A phenylalanine on a strand of the target sits in the middle of the binding site, between a histidine and a tyrosine in sequence. The target is a Rieske domain-containing protein from Caenogastropoda, and the binder is a helical minibinder of 94 residues.

Target sequence: MSDTDESLSWFEVGTVEELKGQQCRRLYTPSKQYLALFCVKGSEFYATSAQCPHASGPLDQGDIEDMGNDTYLLTCPSHFYRFDLKTGVSTTGLKLKTYPTEVRDGKVFVKAPELVSIKSIKPLT

Starting binder: SSLEERLRRIDRILDRFRRRLRRRLRRFIRRNDPSEEEAIEFARRFIREFFERVIAEAPEHAAHLLELQDAATSFFVRRIIRYRSEGLSYLWLQ

Backbone model:
Amino acid sequence: MSDTDESLSWFEVGTVEELKGQQCRRLYTPSKQYLALFCVKGSEFYATSAQCPHASGPLDQGDIEDMGNDTYLLTCPSHFYRFDLKTGVSTTGLKLKTYPTEVRDGKVFVKAPELVSIKSIKPLT
Amino acid sequence: SSLEERLRRIDRILDRFRRRLRRRLRRFIRRNDPSEEEAIEFARRFIREFFERVIAEAPEHAAHLLELQDAATSFFVRRIIRYRSEGLSYLWLQ
């Protein structure tokens, strides 16, 4: 029940031109529950939790394999679990949290539960 | 549970695998300045030999371990190719 009441907002994270040069990158958050942003084919963007649901491996340092038929698999670098980049589904039953993305007027947006940024967010001292 | 315990054992083995492959591949590259194909073959051989041993130790997990072996092989092959095509830095191995 509580998972269906999650509040998400759209955040601009950069331009397509800026972001397309890096396949996997971290999206920083104030809570440090980071997300990951992925670019495939230079123009398609996907966002997930940066923490692998298996053991919190860093998915922003993962790898994306194009399987054909519009299917992309994200591989976690820690234990090599694979997730469908679009749906978060895996063969193990583990589910990776995904977040909606949009491209509007050459800008990339991610729908997230808190502020996301490609730059680190320093806590106040 | 018994399942959770076995998965944690596999996780520790894979952590060891990752560290050993990273170290061995870095050493191989540094000492031999291999071609892309030679580096890929080194990685494929190491991965095959490591997973063959692990599967022999835990045959009840063979199907899962073979899936992970395939994923690891693809992961490192793509990293070796990306590393060579994007320049000098093997820092992703450090």

That phenylalanine is the target's F80, and binder helices 1 and 3 meet over it. Each candidate makes replacements in the parent, the best binder so far. All structures and binding effects here are computed estimates, with no experiment behind them.

## Candidate 1: D15S and F75Y

The modelled interaction gets weaker with D15S and F75Y. On helix 1, serine keeps the aspartate's hydrogen bond to target H79. On helix 3, tyrosine still lies against target D63, T75, P77 and F80 but loses G62. Its hydroxyl may fit poorly, though either replacement could be responsible.

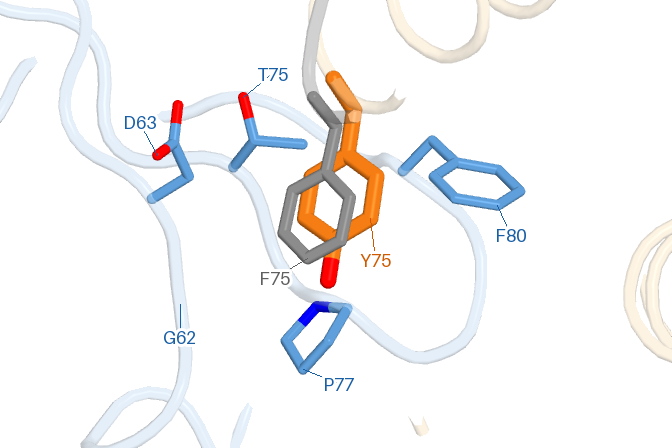
F75Y beside target G62, D63, T75, P77 and F80, with the old side chain gray, the new one orange and target residues blue. Here and below, any dashes link polar atoms that lie close in one sampled model; a bond that most other predictions lack is treated as absent in the text.

## Candidate 2: A39L and E52A

A39L with E52A is predicted to be harmless, but no improvement. Neither helix 2 position has a lasting target contact. Elsewhere, binder R18 reaches target F80 and binder W92 reaches target Q61 and P77, while binder H64 loses its hydrogen bond to target Y81. The parent stays.

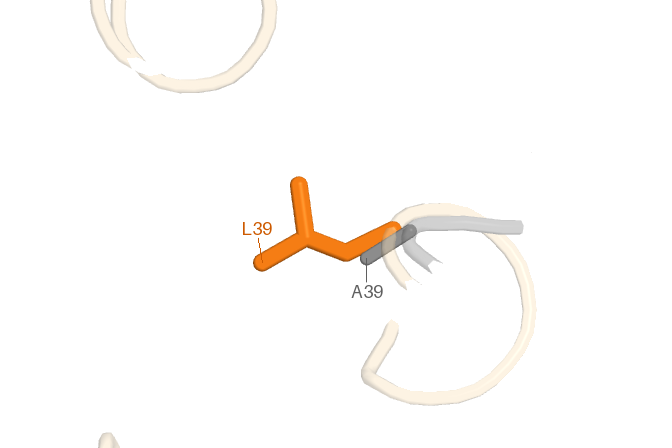
A39L, with no target residue near enough to draw.

## Candidate 3: H64I and A71F

Predicted affinity falls with H64I and A71F, both on helix 3. Isoleucine cannot make the histidine's hydrogen bond to target Y81 and only grazes that ring. Phenylalanine touches target F80 and R82, as alanine does, but the salt bridge from binder D70 to target R82 disappears, possibly through crowding.

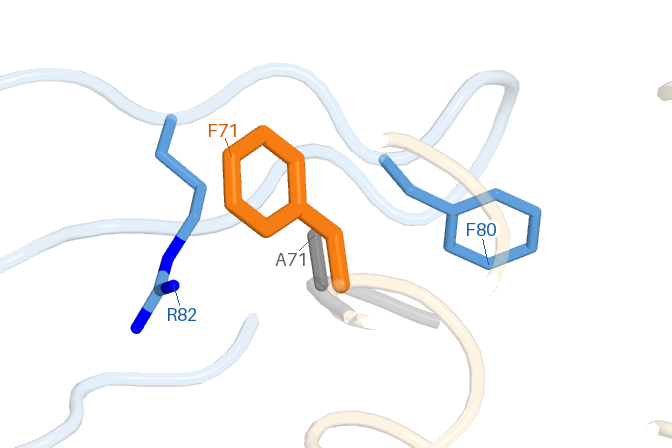
A71F with target F80 and R82.

## Candidate 4: F17Y and A71Q

The candidate carrying F17Y and A71Q is inferior by the score. On helix 1, tyrosine gives up the phenylalanine's contact with target F80. Glutamine exchanges packing against F80 for a hydrogen bond to its backbone, and binder D70 again loses its salt bridge. A new hydrogen bond from binder D11 to target H79 does not compensate.

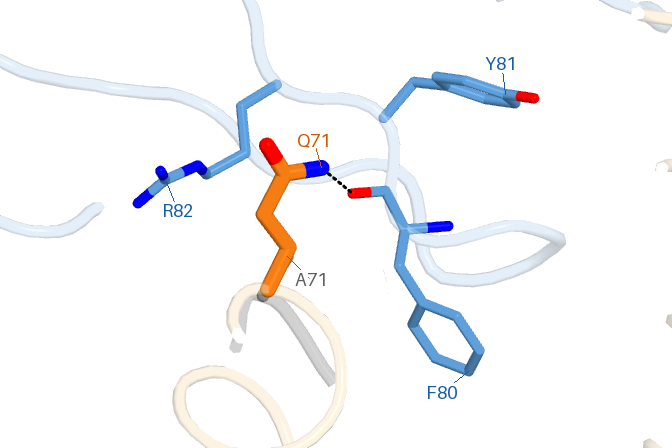
A71Q with target F80, Y81 and R82.

## Candidate 5: F75I

On its own, F75I is predicted to be harmful. Isoleucine retains target D63, P77 and F80 but misses G62 and T75. Binder R78 also stops packing against target D63, although binder R79 gains a salt bridge there. A broad, flat ring probably covers this patch better than a short, branched chain.

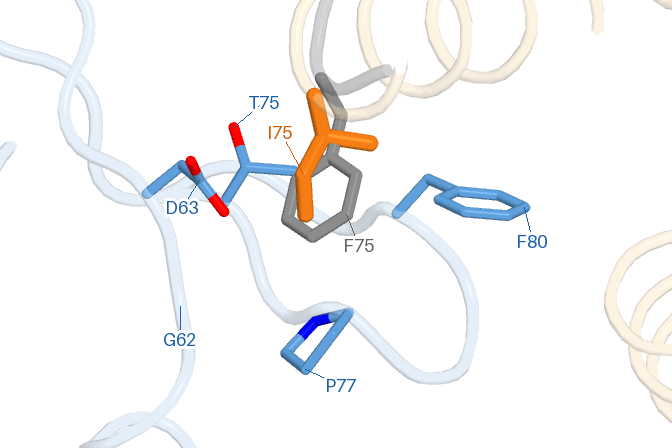
F75I with target G62, D63, T75, P77 and F80.

## Candidate 6: R18M and A71Y

With R18M and A71Y, the modelled interaction gets much weaker. Methionine on helix 1 rests against target F80 but loses the arginine's packing and backbone hydrogen bond at target S78. Tyrosine reaches nothing beyond the alanine's partners, while binder H64, E67 and D70 all lose contacts. Every larger residue tried at 71 accompanies loss of the D70 salt bridge, suggesting that space is tight.

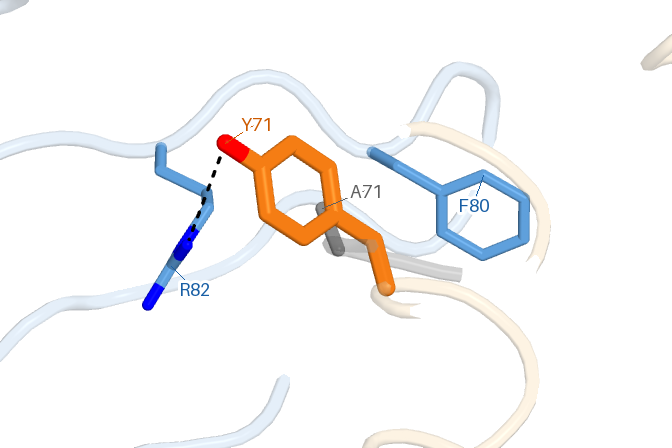
A71Y with target F80 and R82.

## Candidate 7: F75Y and R79Y

F75Y combined with R79Y makes predicted affinity fall sharply. Binder Y75 now hydrogen-bonds to the backbone of target Q61 but loses target T75. Binder Y79, also on helix 3, holds no contact, whereas arginine donates hydrogen bonds to the backbone of target Q61 and G62. Losing that anchor plausibly adds to the damage.

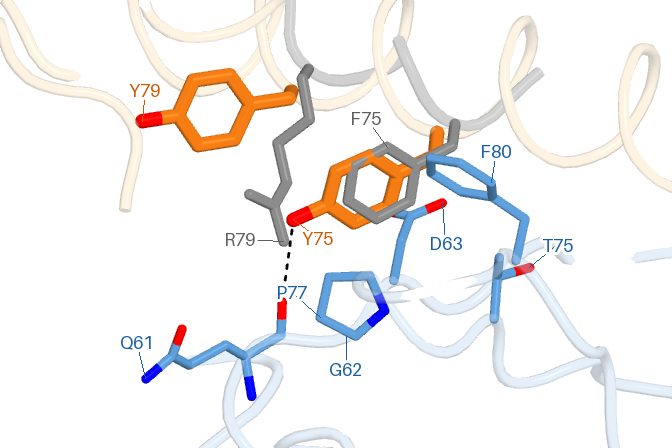
F75Y and R79Y with target Q61, G62, D63, T75, P77 and F80.

## Candidate 8: E67Q

E67Q leaves predicted affinity about level. The glutamate on helix 3 hydrogen-bonds to target T91, which the neutral glutamine only brushes. That bond appears dispensable, but the parent is kept.

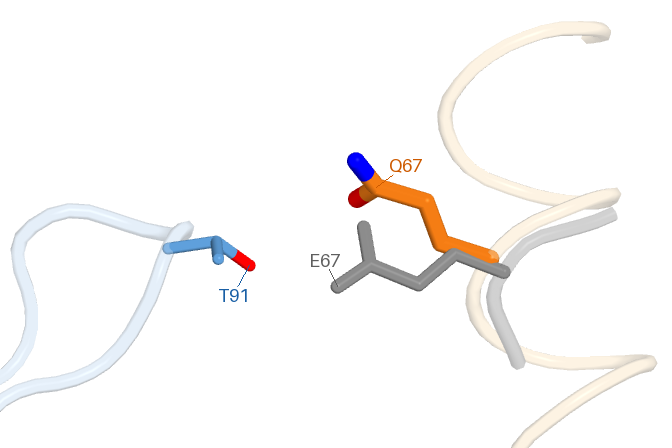
E67Q with target T91.

## Candidate 9: E67H and R79K

Together, E67H and R79K are predicted to be harmful. Histidine loses target T91, while lysine preserves the backbone hydrogen bonds to target Q61 and G62. Binder H64 also lets go of target Y81, and binder A71 of target F80. Since the T91 bond seems dispensable, these indirect losses may matter more.

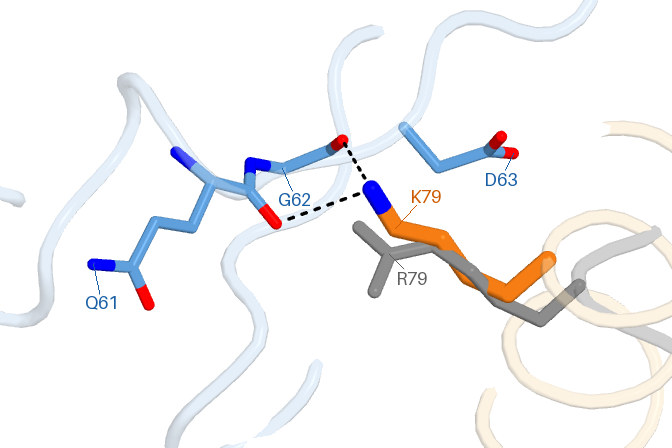
R79K with target Q61, G62 and D63.

## Candidate 10: I29V and H64D

I29V and H64D give a design that is inferior by the score. Position 29 on helix 1 is out of contact before and after. Aspartate loses both the histidine's hydrogen bond and its packing with target Y81. This is the likelier cause, as a short, charged side chain is a poor partner for an aromatic ring.

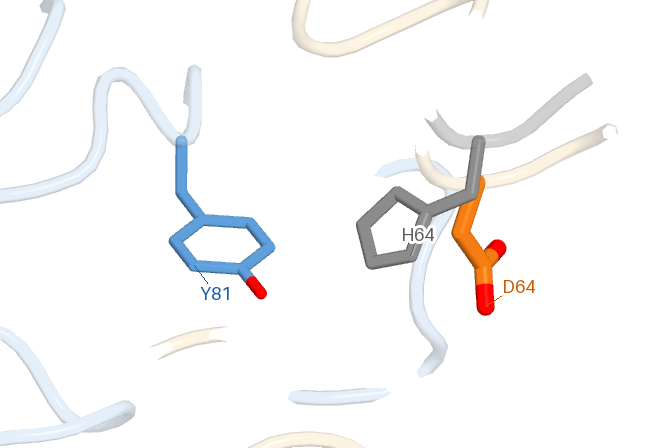
H64D with target Y81.

## Candidate 11: E49G

Predicted affinity rises with E49G. Neither residue at this helix 2 position holds a target contact, so the contacts do not explain the gain. This candidate becomes the parent.

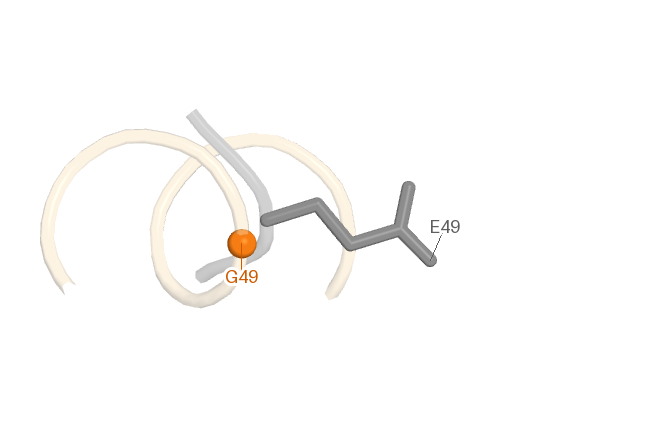
E49G, with no target residue near enough to draw.

## Candidate 12: L3R and F76Y

Adding L3R and F76Y makes the modelled interaction weaker. Arginine at the start of helix 1, like leucine, finds no stable partner, and tyrosine on helix 3 keeps the phenylalanine's contact with target F80. Binder D11 and L14 gain packing, but binder D15 loses packing on target H79, and binder H64 and L68 lose it on target Y81. Neither replacement obviously accounts for this.

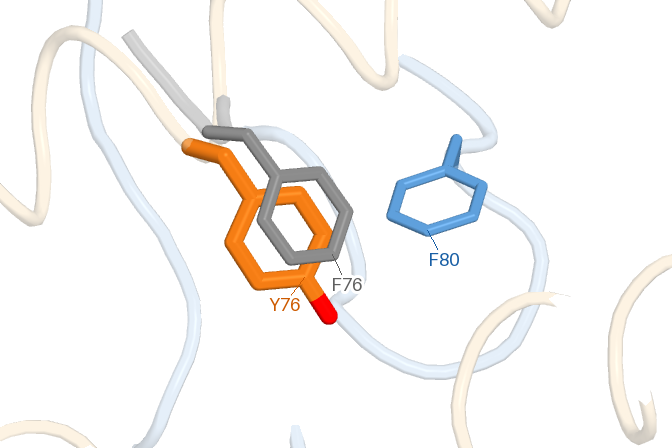
F76Y with target F80.

## Candidate 13: L3R and R12P

L3R paired with R12P is predicted to be helpful. This time arginine lies against target T92 and hydrogen-bonds to its backbone, a contact leucine lacks. Binder position 12 stays off the target, but binder R8 and D11 gain packing on target H54, while binder D15 loses packing on target H79. Proline tends to bend helices and may reposition this end of helix 1, though its role is not isolated. Both replacements carry forward.

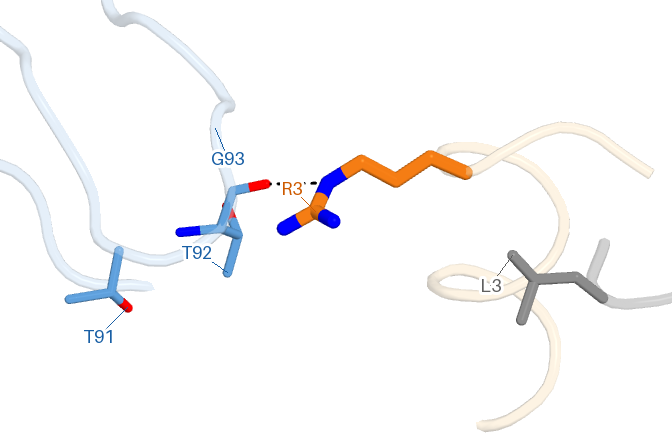
L3R with target T91, T92 and G93, the old binder overlaid on the new pose.

## Candidate 14: L68Y and R82K

With L68Y and R82K on binder helix 3, the design is far inferior by the score. Tyrosine keeps the leucine's packing on target Y81 and adds a hydrogen bond, but binder H64 loses its hold on that ring, perhaps displaced. Binder D11 also loses packing on target H54. Lysine gives up only a faint contact with target Q23.

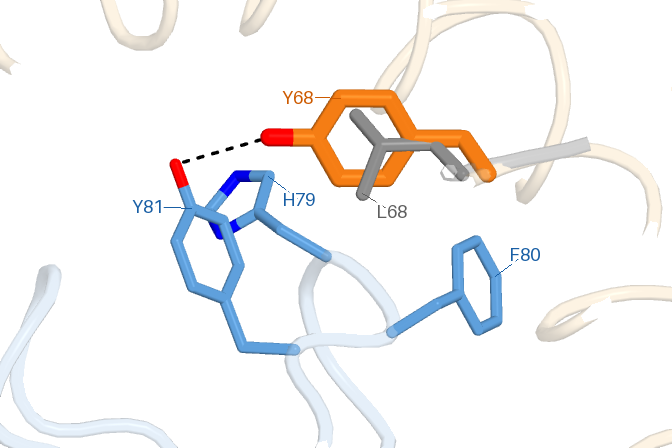
L68Y with target H79, F80 and Y81.

## Candidate 15: L68D and D70Q

Predicted affinity falls steeply with L68D and D70Q. Aspartate abandons the leucine's packing on target Y81 and only skims F80, while neutral glutamine cannot keep the salt bridge to target R82. The pose shifts, bringing some new contacts but costing binder R8 and D11 their packing on target H54. Either chemical mismatch could drive the loss.

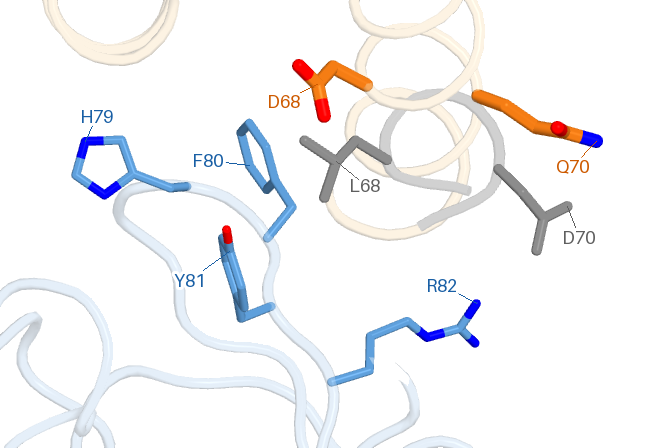
L68D and D70Q with target H79, F80, Y81 and R82.

## Candidate 16: L14I and F76Y

The modelled interaction gets stronger with L14I and F76Y. On helix 1, isoleucine touches both target H79 and F80, where leucine reaches only H79, so its branching may fit better. Tyrosine stays against target F80. Binder R3 gains contact with target G93, and binder Q94 with target P77. Credit cannot be divided, and the pair enters the parent.

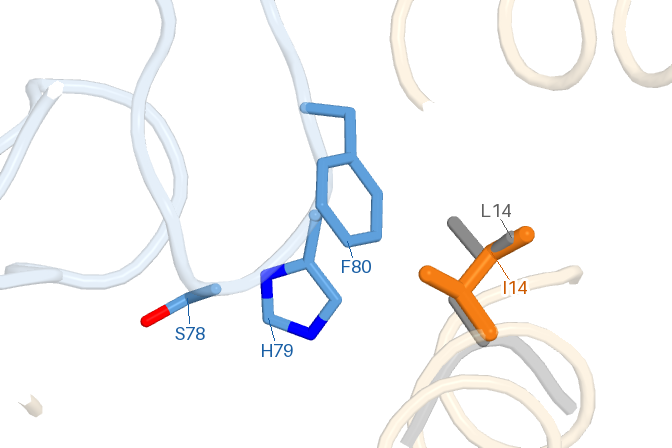
L14I with target S78, H79 and F80.

## Candidate 17: R3L and P12Q

R3L with P12Q is predicted to be harmful. Leucine loses the arginine's contact with target G93, and glutamine, like proline, stays off the target. Binder L7 also loses target Y81, T92 and L94. This suggests that arginine and proline may work together to seat the start of helix 1. The parent stays.

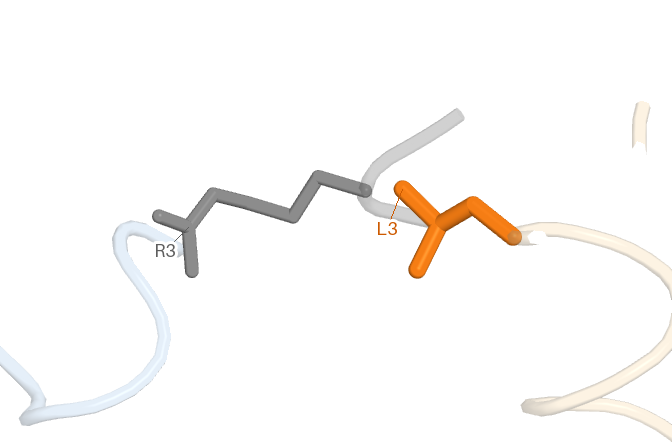
R3L, the old binder overlaid on the new pose, with no target residue near enough to draw.

## The resulting design

Candidate 16 is the best overall, carrying L3R, R12P, L14I, E49G and F76Y. It is far superior to the start by the score, and its interface is predicted with confidence.

Final binder: SSREERLRRIDPIIDRFRRRLRRRLRRFIRRNDPSEEEAIEFARRFIRGFFERVIAEAPEHAAHLLELQDAATSFYVRRIIRYRSEGLSYLWLQ

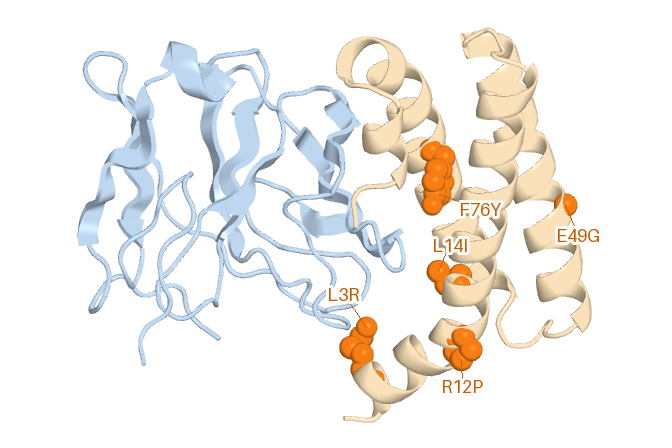
The final complex, with the target pale blue, the binder pale orange and side chains that differ from the start as orange spheres.

## What this target wants

The predictions favor a close, largely nonpolar collar around target F80, made of binder I14, F17, A71, A72, F75 and Y76. Phenylalanine is preferred at binder position 75, and a small side chain appears best at 71. Target Y81 seems best served by binder L7, H64 and L68.

Around this core, the favored design places binder D70 against target R82 and binder R78 against target D63 as salt bridges. Long hydrogen-bond donors, binder R18 and R79, reach the target backbone at S78 and at Q61 and G62. Binder D11 and D15 hydrogen-bond to target H54 and H79. The best models also keep binder R3 with P12, and G49 for reasons the contacts do not reveal.

Judging mostly from paired replacements, the predictions argue against bulk at binder position 71, aspartate at 64 or 68, tyrosine at 17, 68, 75 or 79, and removing the charge at 70. A new hydrogen bond is not expected to help if it costs neighbouring contacts.